The target is a DUF192 domain-containing protein from Armatimonadota: MMRFLLLSTLMMATFLPAGAGTQGPPDSSLRLYPLKDLRVVKVGLGKVTIPCWLMDTRAKQAEGMMYLTASEVPMDKGMLFAFPDAQPRSFYNRNVTFDLDLAYIDAQGVAFKRIVLKAKSEKSVPSEKPAKYVLEMRAGAFKKLGIKSGSKFSIPKDAVGK

The starting binder was a nanobody, numbered here sequentially along its chain: EVQLVESGGRLVRTGGSLRLSCAASGFTSSIDNTGWFRQAPGKEREVVAAIFSSGGYTWHADFVKGRFTISRDNAKNTVYLQMNSLKPEDTAVYYCAASQYGVRSFYEDDYDYWGQGTQVTVSS

Structure prediction before any mutation:
Amino acid sequence: MMRFLLLSTLMMATFLPAGAGTQGPPDSSLRLYPLKDLRVVKVGLGKVTIPCWLMDTRAKQAEGMMYLTASEVPMDKGMLFAFPDAQPRSFYNRNVTFDLDLAYIDAQGVAFKRIVLKAKSEKSVPSEKPAKYVLEMRAGAFKKLGIKSGSKFSIPKDAVGK
Amino acid sequence: EVQLVESGGRLVRTGGSLRLSCAASGFTSSIDNTGWFRQAPGKEREVVAAIFSSGGYTWHADFVKGRFTISRDNAKNTVYLQMNSLKPEDTAVYYCAASQYGVRSFYEDDYDYWGQGTQVTVSS
């Protein structure tokens, strides 16, 4: 008991490398996928078009919005997670230092659950139904755009998960 | 030390039933999701069923729907896989796996901890 506590304290004090189980300040240079290298797709919501970074592979989806500053994510731009199939999912906000609005979206493009992920939260929130897509935006964006359960999105047919 | 220990795998006849157990110990933070995977000889490991800690939501792969049921006993920190109407193609090593933070897809990469596996053999 005391040995684990001492070892844990020593490792925390001497072992602060980027990404090693700690949540440091944001540093987008840690990203495997810089935002400028991500494909941007247009997600329709009625008469509104939301430009979204496309996360179409497991590696991109695992990274999500990690290590970004809030200023790097405009309020009118989103991140669209596109999966090859509809499955239940659970999303979290580890290594993201700002709150996110999140919509779980079915295969028909209909949002069925809208949540807020708190900054740095490691407690996931499950979709509770199969999700084919997830849309993340900075918190407050969904209220401004009127996004809620039942919102119907037009997702480009070439926004396909791999 | 974090451990997942599977038990209950054995030889059963076609049409038979079997219950697998996955006992979890040594976790210092909550588990988000526990999944059952299986791997038949020469095949890729595939997800069979999963249970989320929040809300107790369950998911089952299409190839086992109506036959397998995942469940959890929080008091025993144990996850079960009830397998009914077993077929020879269900023969595999079954693995328990746990995700600490979240499951975005049911791929092996979403799971942080793995058990040693338990063999299920279904004879014709």

The site centred on a target loop running from Gln87 to Arg94. It was flanked by a helix bearing Arg58, Gln61 and Ala62, and by loop residues from Glu122 to Glu128. The nanobody engaged it mainly through CDR2 and CDR3. All structures, and all verdicts on whether a mutation strengthened, weakened or maintained binding, came from computation rather than measurement. Each mutant was made from, and compared with, the best design so far, called the template.

D110E lengthened a CDR3 aspartate that had no steady contact with the target. The mutant ranked higher and became the template. Glu110 made no steady contact either, so the contacts did not explain the gain.

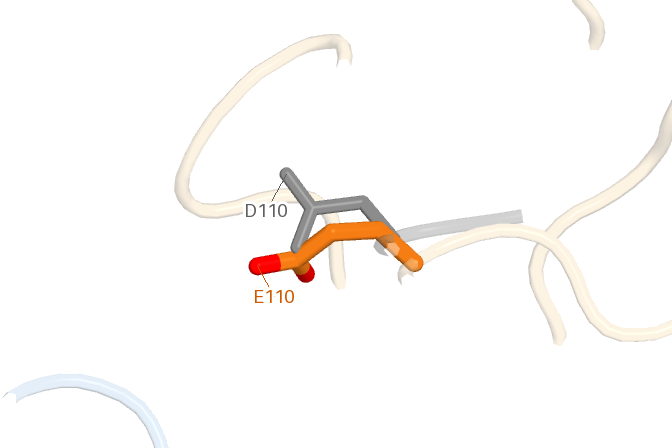
D110E is shown with the old side chain gray and the new one orange; target residues, blue in close-ups, are too distant to be drawn here. In every panel, a dashed line is a polar contact in that particular model; the text goes by what most predictions agree on, which may be fewer bonds.

Q100K put a positive charge at another CDR3 position without a stable target partner. The ranking was about the same, and the template was kept. Lys100 also found no partner, consistent with a position outside the interface.

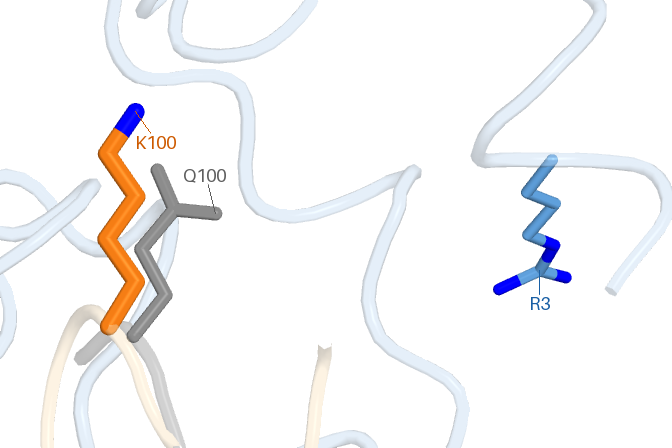
Q100K is shown with target Arg3.

S105G removed a CDR3 side chain that hydrogen-bonded to target Arg89. The mutation was predicted to be helpful and was carried forward. Gly105 only grazed target Gln87, Pro88 and Arg89, but contacts were exchanged elsewhere: binder Asp109 reached target Arg58, and binder Phe52 traded target Arg89 for Pro126. Glycine may have let CDR3 settle more comfortably into a tight space.

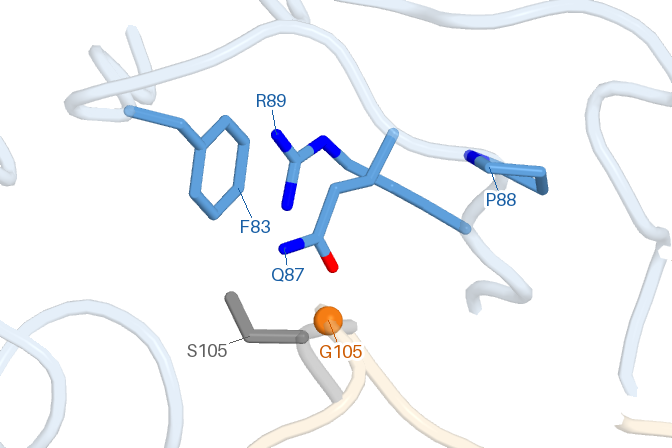
S105G is shown with target Phe83, Gln87, Pro88 and Arg89.

D112E extended a CDR3 aspartate that lightly touched target Arg3. It was predicted to be harmless but offered no advantage, and was not retained. The pose shifted, Glu112 had no steady contact, and binder Asp109 no longer rested on target Arg58.

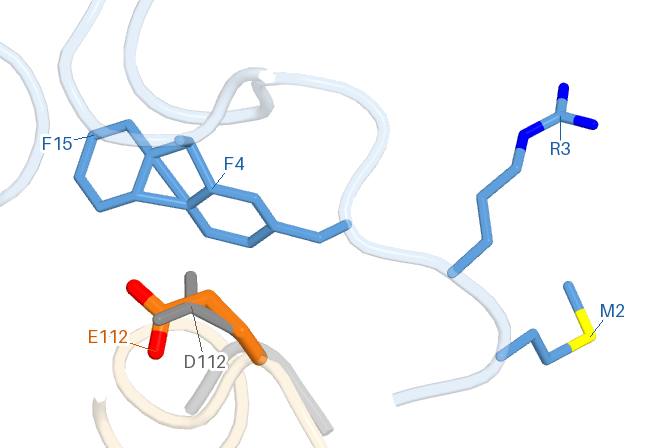
D112E is shown with target Met2, Arg3, Phe4 and Phe15.

D32R reversed the charge of a CDR1 residue hydrogen-bonded to target Ser124. This mutant ranked lower. Arg32 lost the bond and merely brushed target Glu122 and Ser124, suggesting that a short acceptor suited the serine hydroxyl better than a long cation did.

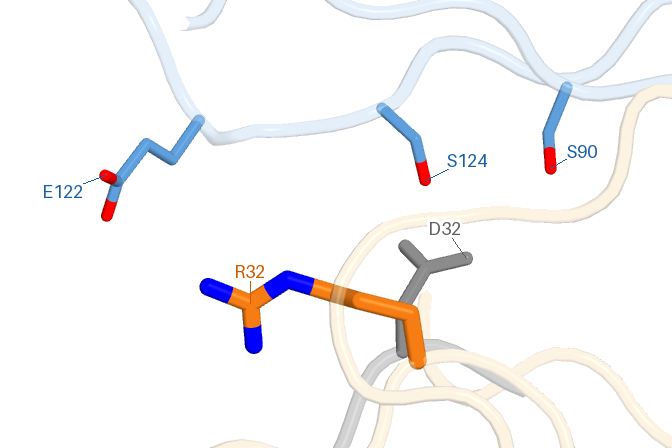
D32R is shown with target Ser90, Glu122 and Ser124.

In CDR2, S54R replaced a serine lying against target Pro126. The mutant ranked worse. The pose shifted, and Arg54 left the proline for glancing contacts with target Lys123 and Ser124. Arginine was probably too large to sit where serine had.

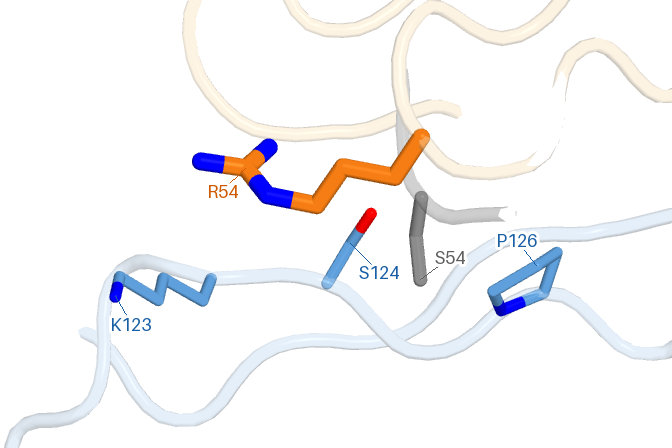
S54R is shown with target Lys123, Ser124 and Pro126.

Y101G deleted a CDR3 side chain that lay against target Tyr92, Arg94 and Glu122 and hydrogen-bonded to the arginine. The mutation was predicted to be very harmful. Gly101 kept only faint contacts, presumably because nothing replaced the broad ring and its polar tip.

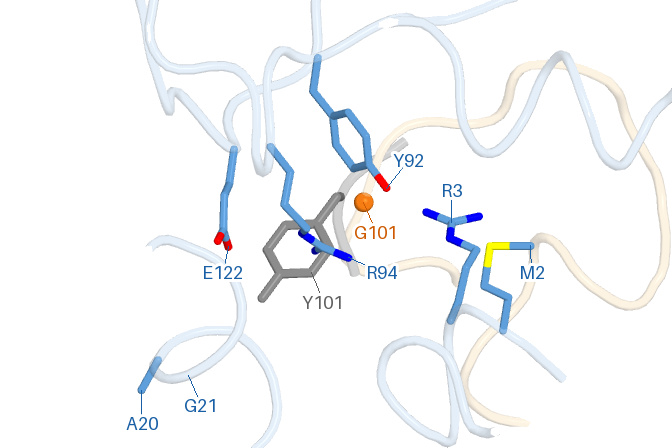
Y101G is shown with target residues including Tyr92, Arg94 and Glu122.

D109Y replaced the CDR3 aspartate that formed a salt bridge with target Arg58. It ranked far lower than the template. In a shifted pose, Tyr109 touched target Arg58 and Ala62 and hydrogen-bonded to the arginine's backbone. These contacts apparently could not compensate for the lost charge pair.

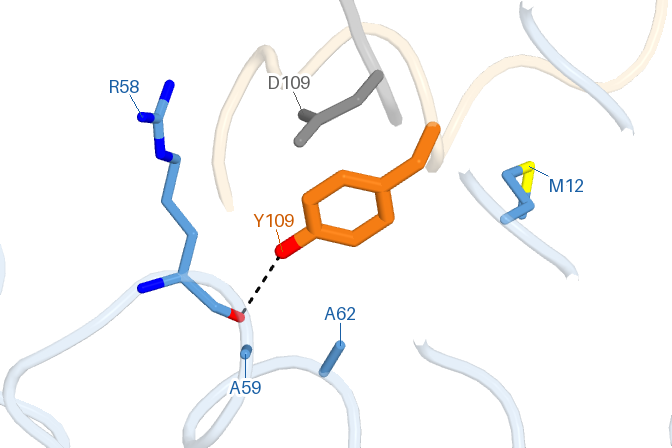
D109Y is shown with target Met12, Arg58, Ala59 and Ala62.

V103W enlarged a CDR3 residue whose backbone hydrogen-bonded to target Ser90. The mutant ranked much worse. Trp103 kept the backbone pairing and spread over target Pro88, Arg89 and Ser90, but binder Phe52 lost its packing against Ser90, as did binder Tyr101 against target Arg94. The indole seems to have gained surface at its neighbours' expense.

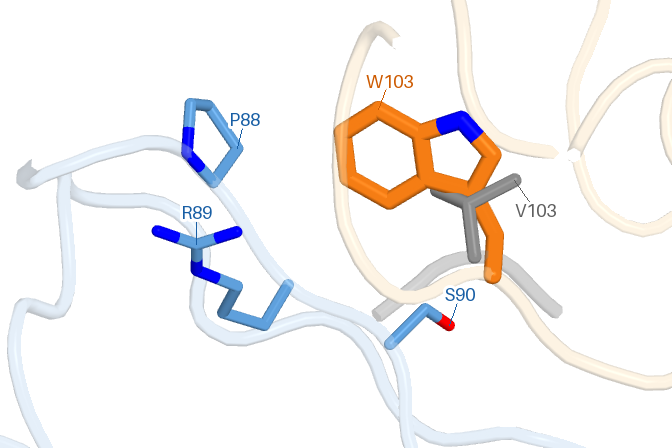
V103W is shown with target Pro88, Arg89 and Ser90.

Y107N exchanged a CDR3 ring resting on target Arg58 for a small amide. This change was predicted to be strongly harmful. Asn107 still touched the arginine, but the pose moved. Aromatic faces pair well with arginine side chains, and the amide was probably a poor substitute.

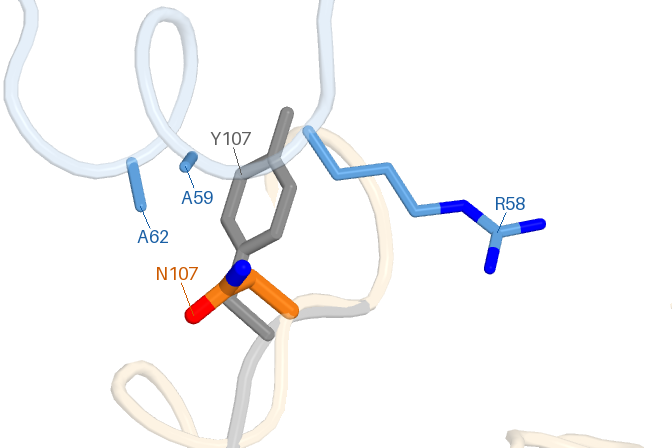
Y107N is shown with target Arg58, Ala59 and Ala62, with the old binder laid onto the new pose.

F52I substituted a branched side chain for the CDR2 ring that contacted target Pro88, Ser90 and Pro126. The mutant ranked far worse. Ile52 touched target Pro88, Arg89 and Ser90 but not Pro126, and although hydrogen bonds formed elsewhere, binder Asp32 lost its bond to target Ser124. A flat ring may have been needed to span both prolines.

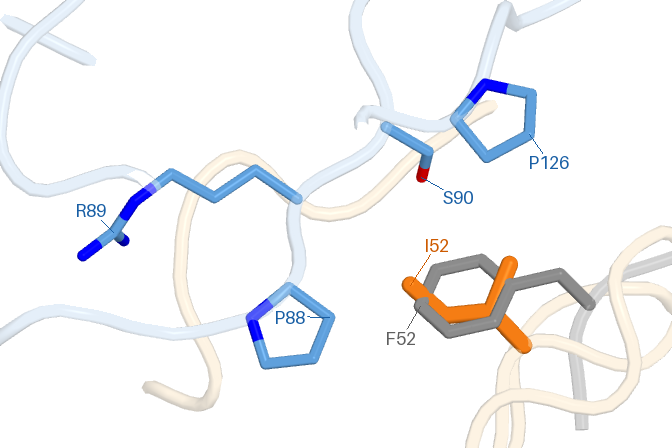
F52I is shown with target Pro88, Arg89, Ser90 and Pro126.

G102E added an acidic side chain to a CDR3 glycine whose backbone hydrogen-bonded to target Arg3. It ranked much lower. Glu102 met target Phe91 and Tyr92 and bonded to the latter's backbone, but the Arg3 bond disappeared. Binder Tyr101 and Arg104 also lost packing against target Arg94 and Tyr92, respectively, which suggested crowding.

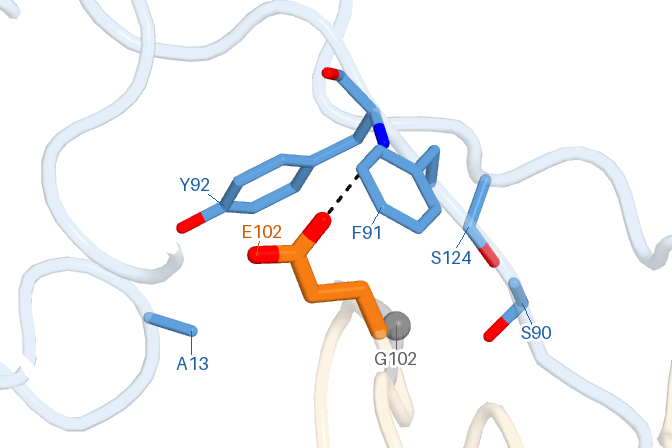
G102E is shown with target Ala13, Ser90, Phe91, Tyr92 and Ser124.

G105V introduced a branched side chain where glycine skimmed target Gln87, Pro88 and Arg89. The mutation was predicted to be severely harmful. No reliable pose emerged, so contacts could not be assigned. Glycine had outranked both serine and valine, implying little room here or a need for its backbone freedom.

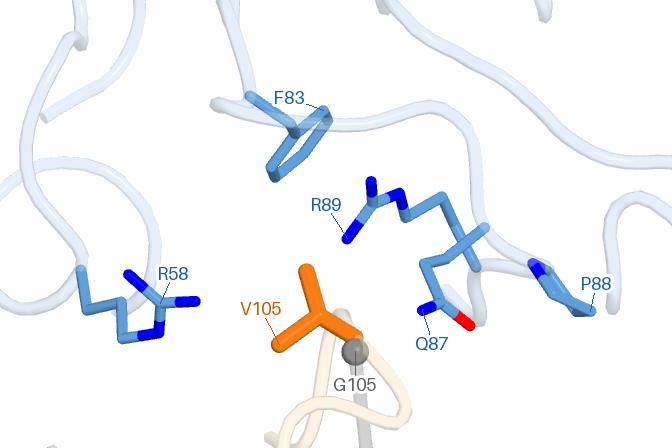
G105V is shown with target Arg58, Phe83, Gln87, Pro88 and Arg89.

F106M altered a CDR3 residue that lay against target Gln87 and Pro88, with its backbone bonded to the glutamine. The mutant ranked better and became the template. Met106 preserved those contacts, and binder Tyr107 gained packing against target Gln87. Flexible methionine may have covered the same surface while leaving its neighbour more room.

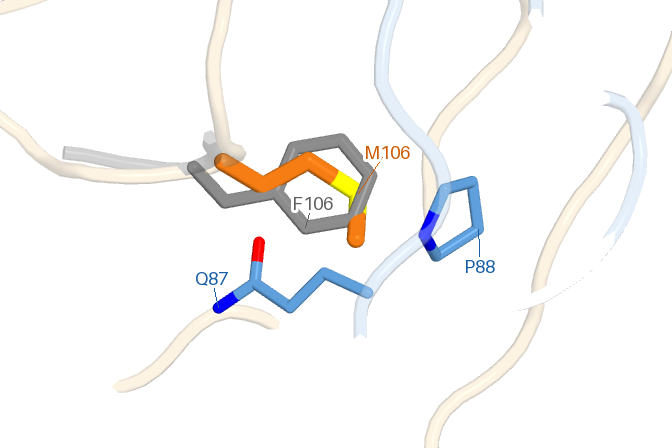
F106M is shown with target Gln87 and Pro88.

S54I placed a hydrophobic side chain where the CDR2 serine met target Pro126. It ranked lower. Ile54 still touched the proline, but the pose shifted; among other changes, binder Tyr107 lost a hydrogen bond to target Arg89, and binder Asp112 a salt bridge to target Arg3. As with arginine here, extra bulk was the likely problem.

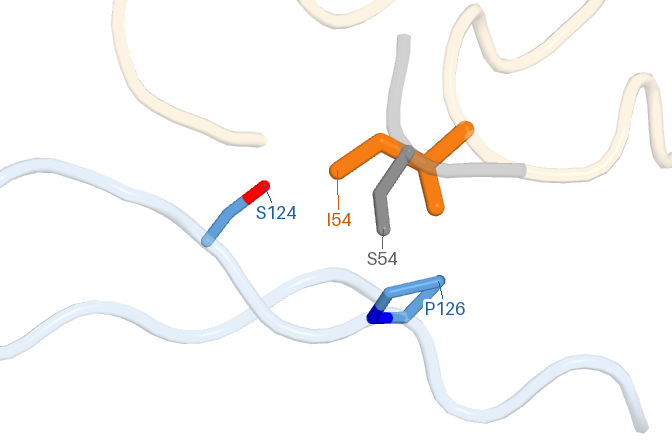
S54I is shown with target Ser124 and Pro126.

R104M replaced a CDR3 arginine nestled among target Gln61, Ala62, Phe83, Phe91 and Tyr92, where it hydrogen-bonded to the helix backbone and the tyrosine. The mutant ranked far lower. In an altered pose, Met104 retained only packing against target Gln61 and Phe91 and a backbone bond to target Arg89. Methionine can mimic arginine's hydrocarbon stem, so the missing hydrogen-bond donors probably accounted for much of the loss.

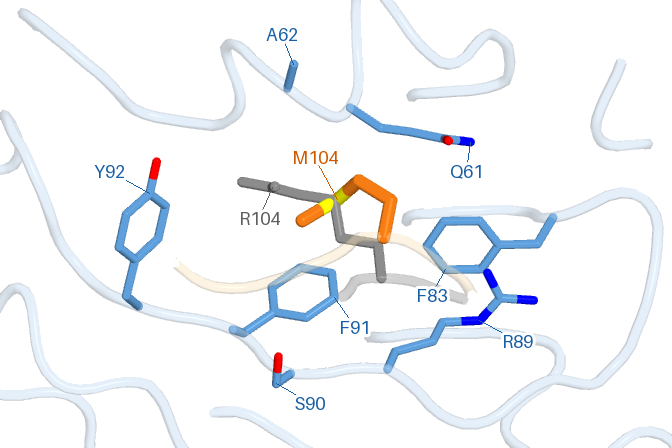
R104M is shown with target residues including Gln61, Ala62, Phe83, Phe91 and Tyr92.

G102R put a long, basic side chain on the glycine whose backbone bonded to target Arg3. It ranked much worse. The complex could not be modelled with confidence. Because side chains of either charge fared badly, the constraint was more likely space or backbone shape than charge.

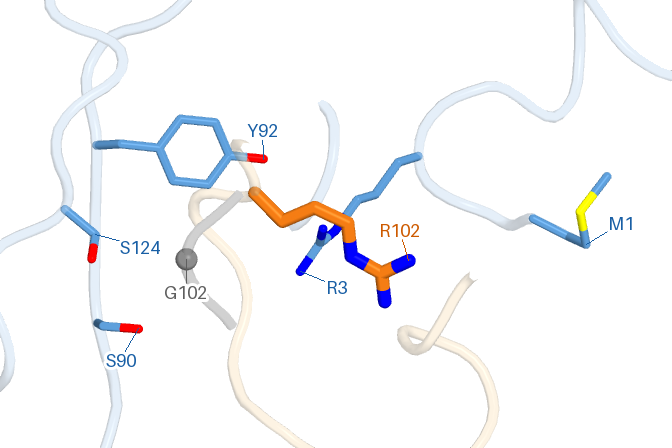
G102R is laid onto the earlier design's pose, with target Met1, Arg3, Ser90, Tyr92 and Ser124.

The best design overall, S105G+F106M+D110E, ranked far higher than the start and had a confidently predicted interface. In its model, binder Glu110 formed a salt bridge and a backbone hydrogen bond with target Arg3, although neither had been evident when that mutation was introduced.

Its sequence was: EVQLVESGGRLVRTGGSLRLSCAASGFTSSIDNTGWFRQAPGKEREVVAAIFSSGGYTWHADFVKGRFTISRDNAKNTVYLQMNSLKPEDTAVYYCAASQYGVRGMYEDEYDYWGQGTQVTVSS

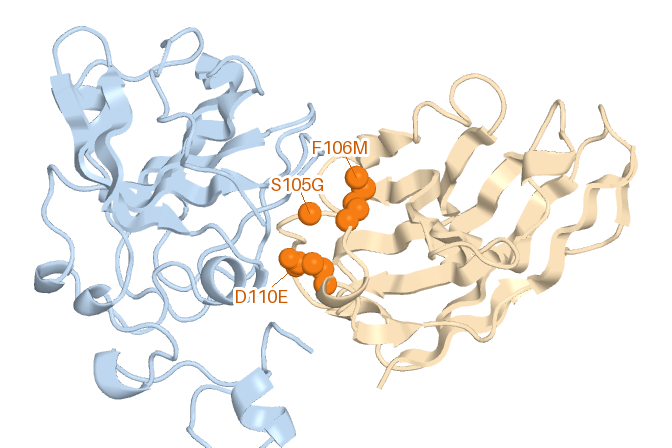
The final complex is shown with the target pale blue, the binder pale orange and the side chains that differ from the start as orange spheres.

For this target, the predictions favor a binder whose CDR3 runs closely along the central loop. They prefer a compact Val103 that pairs its backbone with target Ser90, glycines at binder positions 102 and 105, and a flexible methionine at 106. Binder Arg104 supplies both packing and hydrogen bonds between the target's helix and loop. Aromatic rings are favored at binder position 52, across target Pro88 and Pro126; at 101, against target Tyr92 and Arg94; and at 107, against target Arg58. Acidic side chains suit binder positions 32, 109 and 110, facing target Ser124, Arg58 and Arg3, respectively, while the substitutions at 100 and 112 mattered little. The predictions disfavor adding bulk at binder positions 54, 102, 103 or 105, removing the rings at 52, 101 or 107, and giving up the polar contacts of Asp32, Arg104 or Asp109, even when the replacement touches new parts of the target.